Engineering a nanobody against an enterococcal molybdopterin synthase sulfur carrier subunit

The nanobody covered two neighboring stretches of the Enterococcus molybdopterin synthase sulfur carrier subunit, each part helix and part loop. Together they presented aromatic and aliphatic side chains bordered by polar and charged ones.

Target: MKVTVKLFGPLREQITDEAVCILTEKVDRKIILQAMQKAYPLYTKEIASCSTAVDQCFVDEIPVVITAASEIALIPPVSGG

Starting nanobody: QVQLQESGGGLVQAGDSLRLSCTTSGSTSSIAATGWFRQAPGEEREFGASISWNGRTSYADSVKGRFTISRDNAKNTVYLQMNSLKAEDTAVYYCAALARIGSGVGIARNYWGQGTQVTVSS

Co-folded model of the target and the binder:
Amino acid sequence: MKVTVKLFGPLREQITDEAVCILTEKVDRKIILQAMQKAYPLYTKEIASCSTAVDQCFVDEIPVVITAASEIALIPPVSGG
Amino acid sequence: QVQLQESGGGLVQAGDSLRLSCTTSGSTSSIAATGWFRQAPGEEREFGASISWNGRTSYADSVKGRFTISRDNAKNTVYLQMNSLKAEDTAVYYCAALARIGSGVGIARNYWGQGTQVTVSS
């Protein structure tokens, strides 16, 4: 299904506020990032470093079910490390 | 509507250098990033390097330090300088561009060149 993904930091600055990608109904962090890398292959490294959230809840290894109305976000790492 | 034309590929010896060029035409003011990918026989196309509209660069670990991406805006051309070439660098090299189209959802599109062969003999 086509979904919108909200972008922040360098991805927002270089691409756009919101992007479109194709996702399955059941997603985890890996699935979301791989779909975004397929959509924006020129940003493969920047995307790989992001955390993912669905409806303001972080998603990592435990999958969640999404709809076209779900709010998906890529959150770049913060400085401080 | 962005058109990409690669040039500069060829046969070289290990340790040699080559410079690839990617000339863009069409709606070039909408380009967010341009870069290079490569595909060796029997392998998936892999990211090599990119340069964004604001000049930020990114490199795959396998080429970092040996390859340099640069841009000449007056010529609408992006270059990939490939130094210290190895047999493992043998691939078809594709130029790609990400162009912003419209506003809102689905505003960016990828464009690809036809590819240029780089062969590095030992």

Residues are numbered sequentially along each chain, not by an antibody scheme. All structures were computed, and changes in binding reflect how a structure prediction model rated each interface, not measurements.

At the start, the binder's framework residues F37 and F47 lay against target L42. CDR2 reached target E13, Q14, L42 and K45, while CDR3 covered target I15, A39, Y40, P41 and Y43. Each mutant was built on, and compared with, the best design so far.

1. I107R, in CDR3, made the nanobody more likely to bind, by the model. Neither the isoleucine nor the arginine touched the target consistently, and binder A108 stopped packing against target Y40, so the contacts did not explain the gain. The substitution was carried forward.

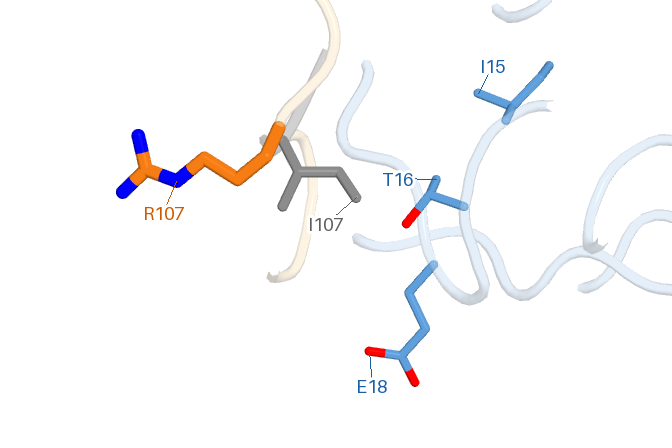
I107R near target I15, T16 and E18, with the old side chain in gray, the new one in orange and target residues in blue. Each close-up shows one of several predicted models, with close polar atoms joined by dashes; the description keeps to bonds found in a majority of the models.

2. With N54T, in CDR2, the predicted likelihood of binding stayed about the same. Asparagine and threonine, both small and polar, only grazed target Q14. N54 was retained.

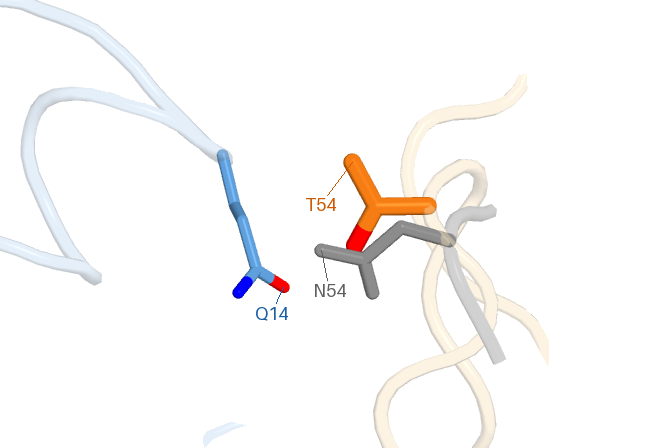
N54T beside target Q14.

3. The double mutant A32F/S58K was far less likely to bind, by the model. A32 in CDR1 had lightly touched target Q14 and Y43, and S58 in CDR2 had brushed target K45 and E46. The mutant could not be placed with confidence. Crowding by phenylalanine or repulsion between the new lysine and target K45 was conceivable, but neither substitution could be blamed individually. Both were discarded.

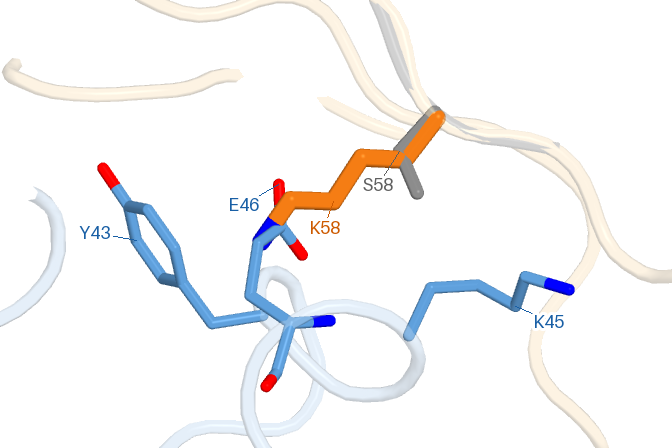
S58K near target Y43, K45 and E46, with the mutant laid onto the earlier design's pose.

4. N110T, in CDR3, sharply lowered the modelled likelihood of binding. The asparagine had hydrogen-bonded to the backbone of target A39 and rested against target P41, whereas threonine scarcely reached either. The shorter, branched side chain probably could not deliver its polar group to the same spot. N110 stayed.

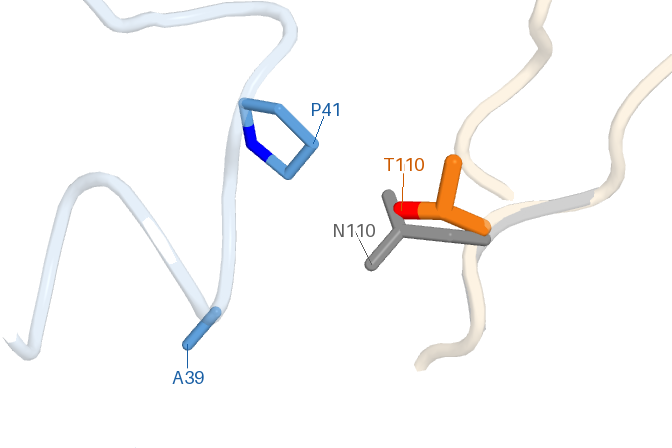
N110T with target A39 and P41.

5. S50R/A108L gave a nanobody far more likely to bind, by the model. In CDR2, S50 had packed against target L42 and hydrogen-bonded to its backbone. Arginine kept both interactions and added a hydrogen bond to target Q14, packing against target Y43 and a salt bridge with target E46. Its long stem and charged tip seemed suited to this mixed surface. In CDR3, A108 had only skimmed target I15 and Y40, whereas leucine settled against target T16 and Y40.

Elsewhere, binder S58 gained a hydrogen bond to target E46 and binder R56 packed against target Q14, although binder K64 approached the like charge of target K45. Binder A33 and L98 lost their packing on target L42 and Y43, respectively. This comparison could not divide the credit between the substitutions, and both were kept.

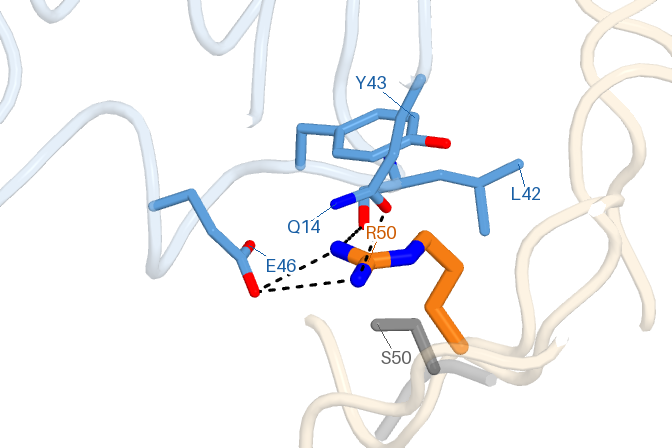
S50R among target Q14, L42, Y43 and E46.

6. The model judged L98I, in CDR3, less likely to bind. Like leucine, isoleucine packed against target Y40, but it also touched target L42, which binder F47 no longer covered. Moving the branch point toward the backbone may have disturbed the fit of this hydrophobic cluster. L98 was retained.

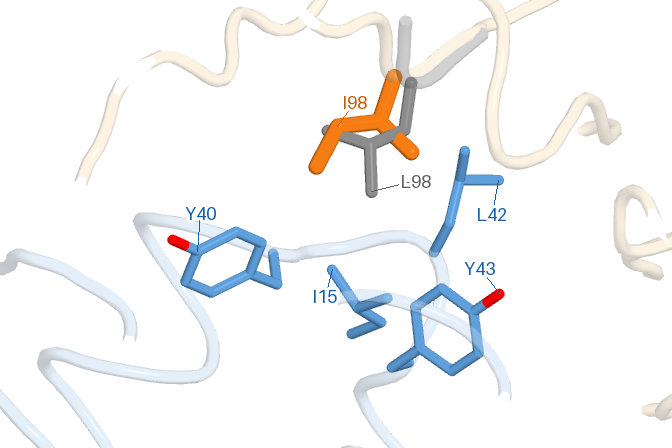
L98I with target I15, Y40, L42 and Y43.

7. S52G/N54H, both in CDR2, reduced the predicted likelihood of binding. S52 had hydrogen-bonded to target Q14 and Y43 and packed against the former; glycine, with no side chain, did none of this. Histidine lost N54's slight contact with target Q14, and binder R56 stopped packing there too. The loop's looser hold on that glutamine was a plausible cause, though either substitution might have been responsible. Neither was kept.

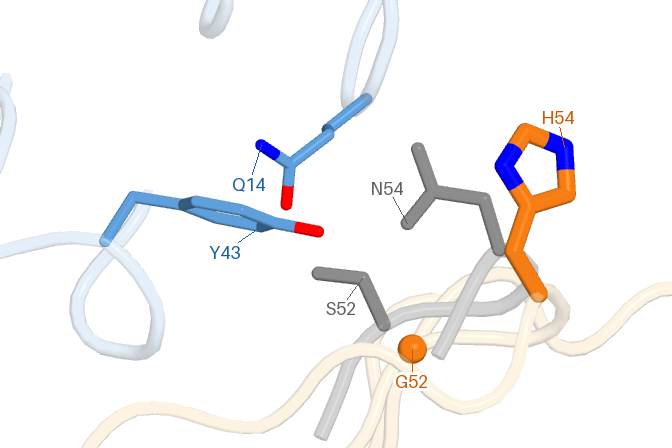
S52G/N54H beside target Q14 and Y43.

8. N54K was less likely to bind, according to the model. Where asparagine had grazed target Q14, lysine found no stable partner, and the hydrogen bond from binder S52 to target Y43 disappeared. Position 54 thus seemed to act through its neighbors. The mutant was set aside.

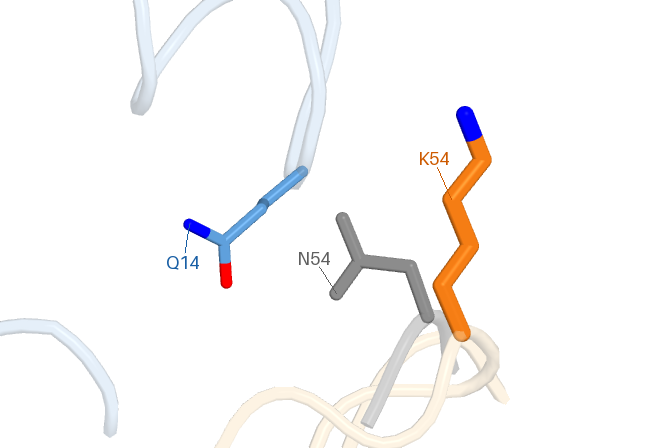
N54K near target Q14.

9. The reversion R50S left the nanobody less likely to bind, by the model. Serine preserved the interactions with target L42 but not those with target Q14, Y43 and E46, and binder S58 also lost its hydrogen bond to target E46. Binder A33 and L98 recovered their earlier packing, apparently without compensating. Because L108 remained, this mutant showed that the arginine itself contributed to the predicted gain in mutant 5. R50 stayed.

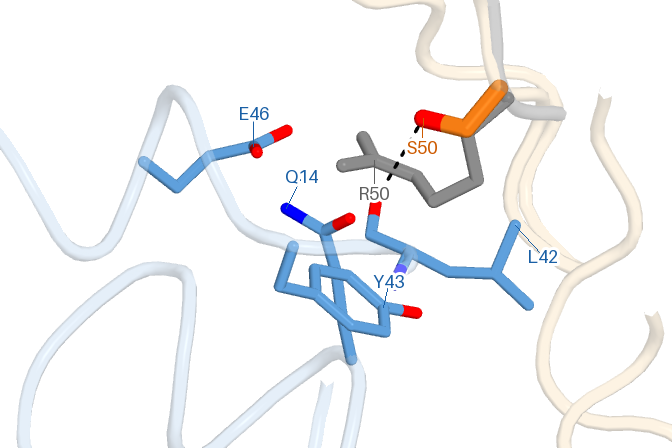
R50S among target Q14, L42, Y43 and E46.

10. For N54S, the modelled likelihood of binding fell. Serine lacked asparagine's light touch on target Q14, and binder S52 lost all its interactions with target Q14 and Y43. Being small and polar was apparently not enough: threonine, tolerated in an earlier background, had at least stayed within reach of the glutamine. The substitution was dropped.

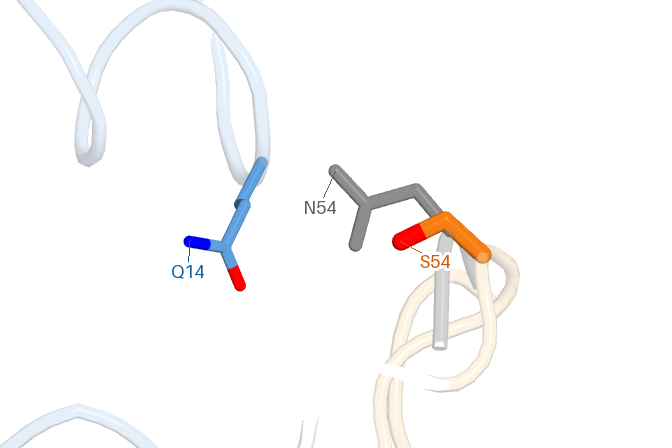
N54S near target Q14.

11. A32L, in CDR1, was more likely to bind, by the model. Alanine had only brushed target Q14 and Y43, but leucine extended far enough to pack against target I15. Burying these aliphatic surfaces probably outweighed the loss of a contact between binder V105 and target E18. This mutant became the best design so far.

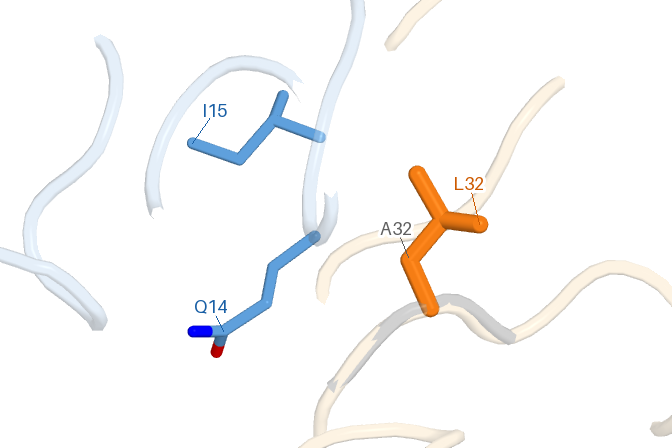
A32L with target Q14 and I15.

12. The model rated R50S/N54G less likely to bind. Serine again kept only the interactions with target L42, giving up those with target Q14, Y43 and E46. N54 had by now formed a hydrogen bond to target E13, which glycine could not replace, and binder S52 lost its hold on target Q14 and Y43. In return, binder L98 packed against target Y43 and binder R100 hydrogen-bonded to the backbone of target I15. Since R50S alone had already been unfavorable, the glycine's share was unclear. Both substitutions were rejected.

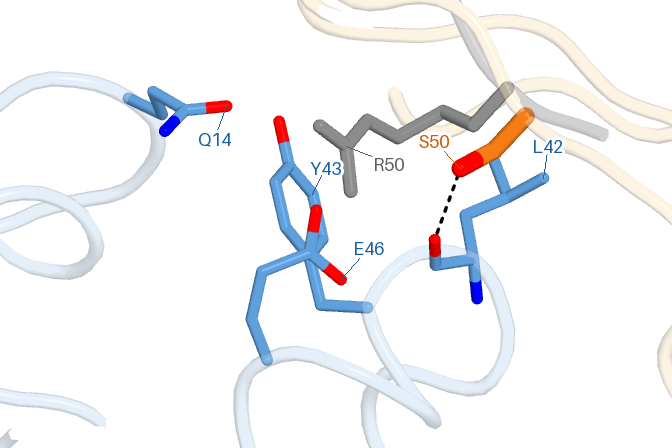
R50S in the double mutant, with target Q14, L42, Y43 and E46.

13. N110Y made binding less likely, by the model. Tyrosine packed against target Y40, P41 and L42 and hydrogen-bonded to the backbone of L42 instead of A39. Binder F47 and V105 gained packing on target K45 and E18, respectively, and binder K64 moved away from K45. However, binder Y59 lost its backbone hydrogen bond to target K45, and binder L98 left target Y40. Both replacements of N110 had removed the bond to target A39, suggesting that it mattered more than added bulk. The asparagine was kept.

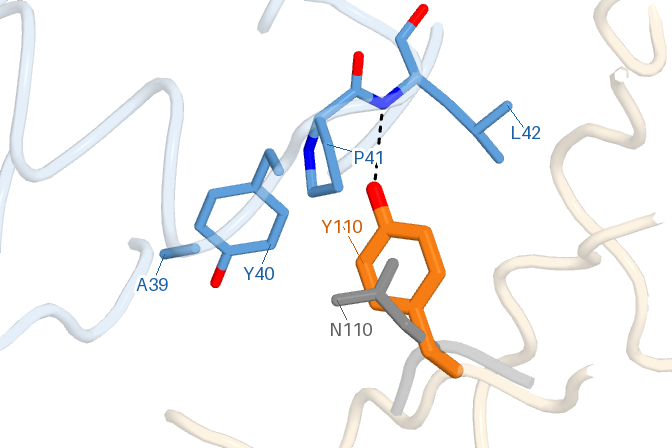
N110Y with target A39, Y40, P41 and L42.

14. R56Q, in CDR2, was about as likely to bind as the best design so far, by the model. Both side chains packed against target Q14, and binder V105 regained contact with target E18. The starting salt bridge between R56 and target E13 had already disappeared, which may explain why the charge was dispensable. The substitution was not adopted.

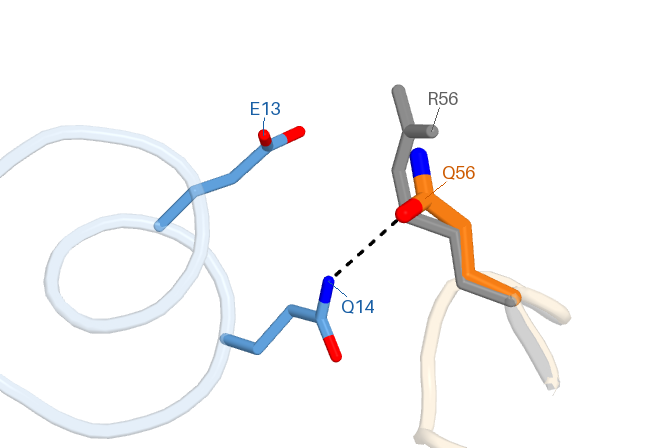
R56Q beside target E13 and Q14.

15. L108I, in CDR3, left the predicted likelihood of binding essentially unchanged. Leucine had rested on target T16 and Y40, and isoleucine rested on target I15 and T16. Binder L98 picked up target I15 and Y43, while binder L32 lost I15. Hydrophobic packing appeared to have been redistributed without net benefit, and L108 remained.

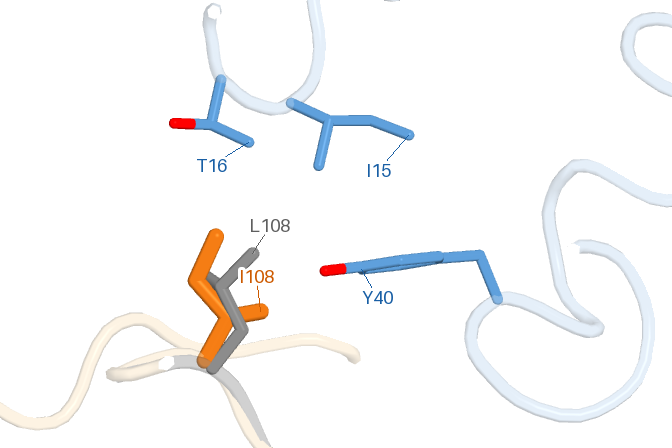
L108I with target I15, T16 and Y40.

16. With L98F, the nanobody was far less likely to bind, by the model. Leucine had packed against target Y40, and phenylalanine also reached target I15 and Y43. Yet binder L32 lost target I15, binder S52 stopped packing against target Q14, and binder W53 lost its hydrogen bond to that residue's backbone. Like isoleucine, the ring seemed to win contacts at its neighbors' expense. It was discarded.

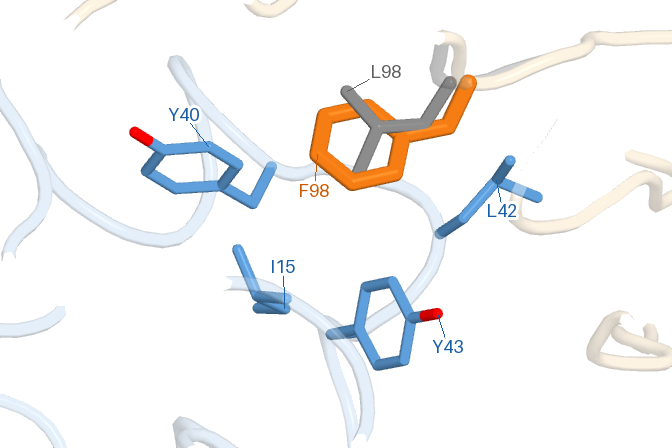
L98F with target I15, Y40, L42 and Y43.

The best design overall was mutant 11, which carried A32L/S50R/I107R/A108L. By the model, it was far more likely to bind than the starting nanobody, and its interface was predicted with confidence.

Final nanobody: QVQLQESGGGLVQAGDSLRLSCTTSGSTSSILATGWFRQAPGEEREFGARISWNGRTSYADSVKGRFTISRDNAKNTVYLQMNSLKAEDTAVYYCAALARIGSGVGRLRNYWGQGTQVTVSS

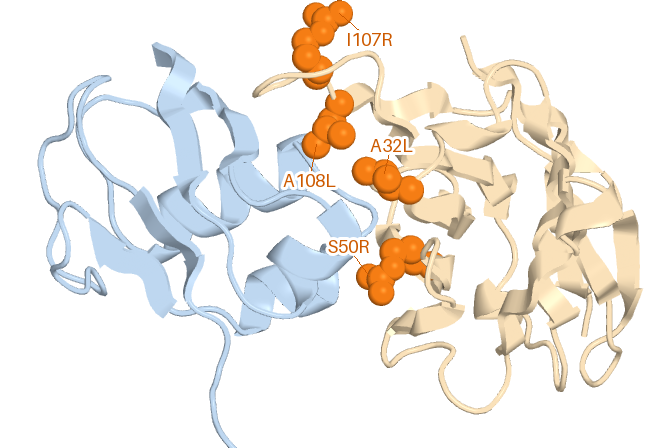
The final complex, with the target in pale blue, the binder in pale orange and side chains that differ from the start as orange spheres.

The predictions favored a binder that covered the target's hydrophobic patch with closely fitting side chains: leucine at 32 against target I15, leucine at 98 against target Y40, and leucine or isoleucine at 108 beside target T16. The framework aromatics F37, F47 and W112 covered target P41 and L42 between them, but were never varied.

Among the polar positions, the predictions favored arginine at 50 to span target Q14, L42, Y43 and E46, and asparagine at 110 to reach the backbone of target A39. They also favored leaving binder S52 and N54 in place beside target E13 and Q14. Arginine was preferred to isoleucine at 107 for no evident reason, while position 56 needed no charge. The substitutions to avoid, by the model, were serine at 50, lysine or serine at 54, isoleucine or phenylalanine at 98, threonine or tyrosine at 110, and the pairs A32F/S58K and S52G/N54H.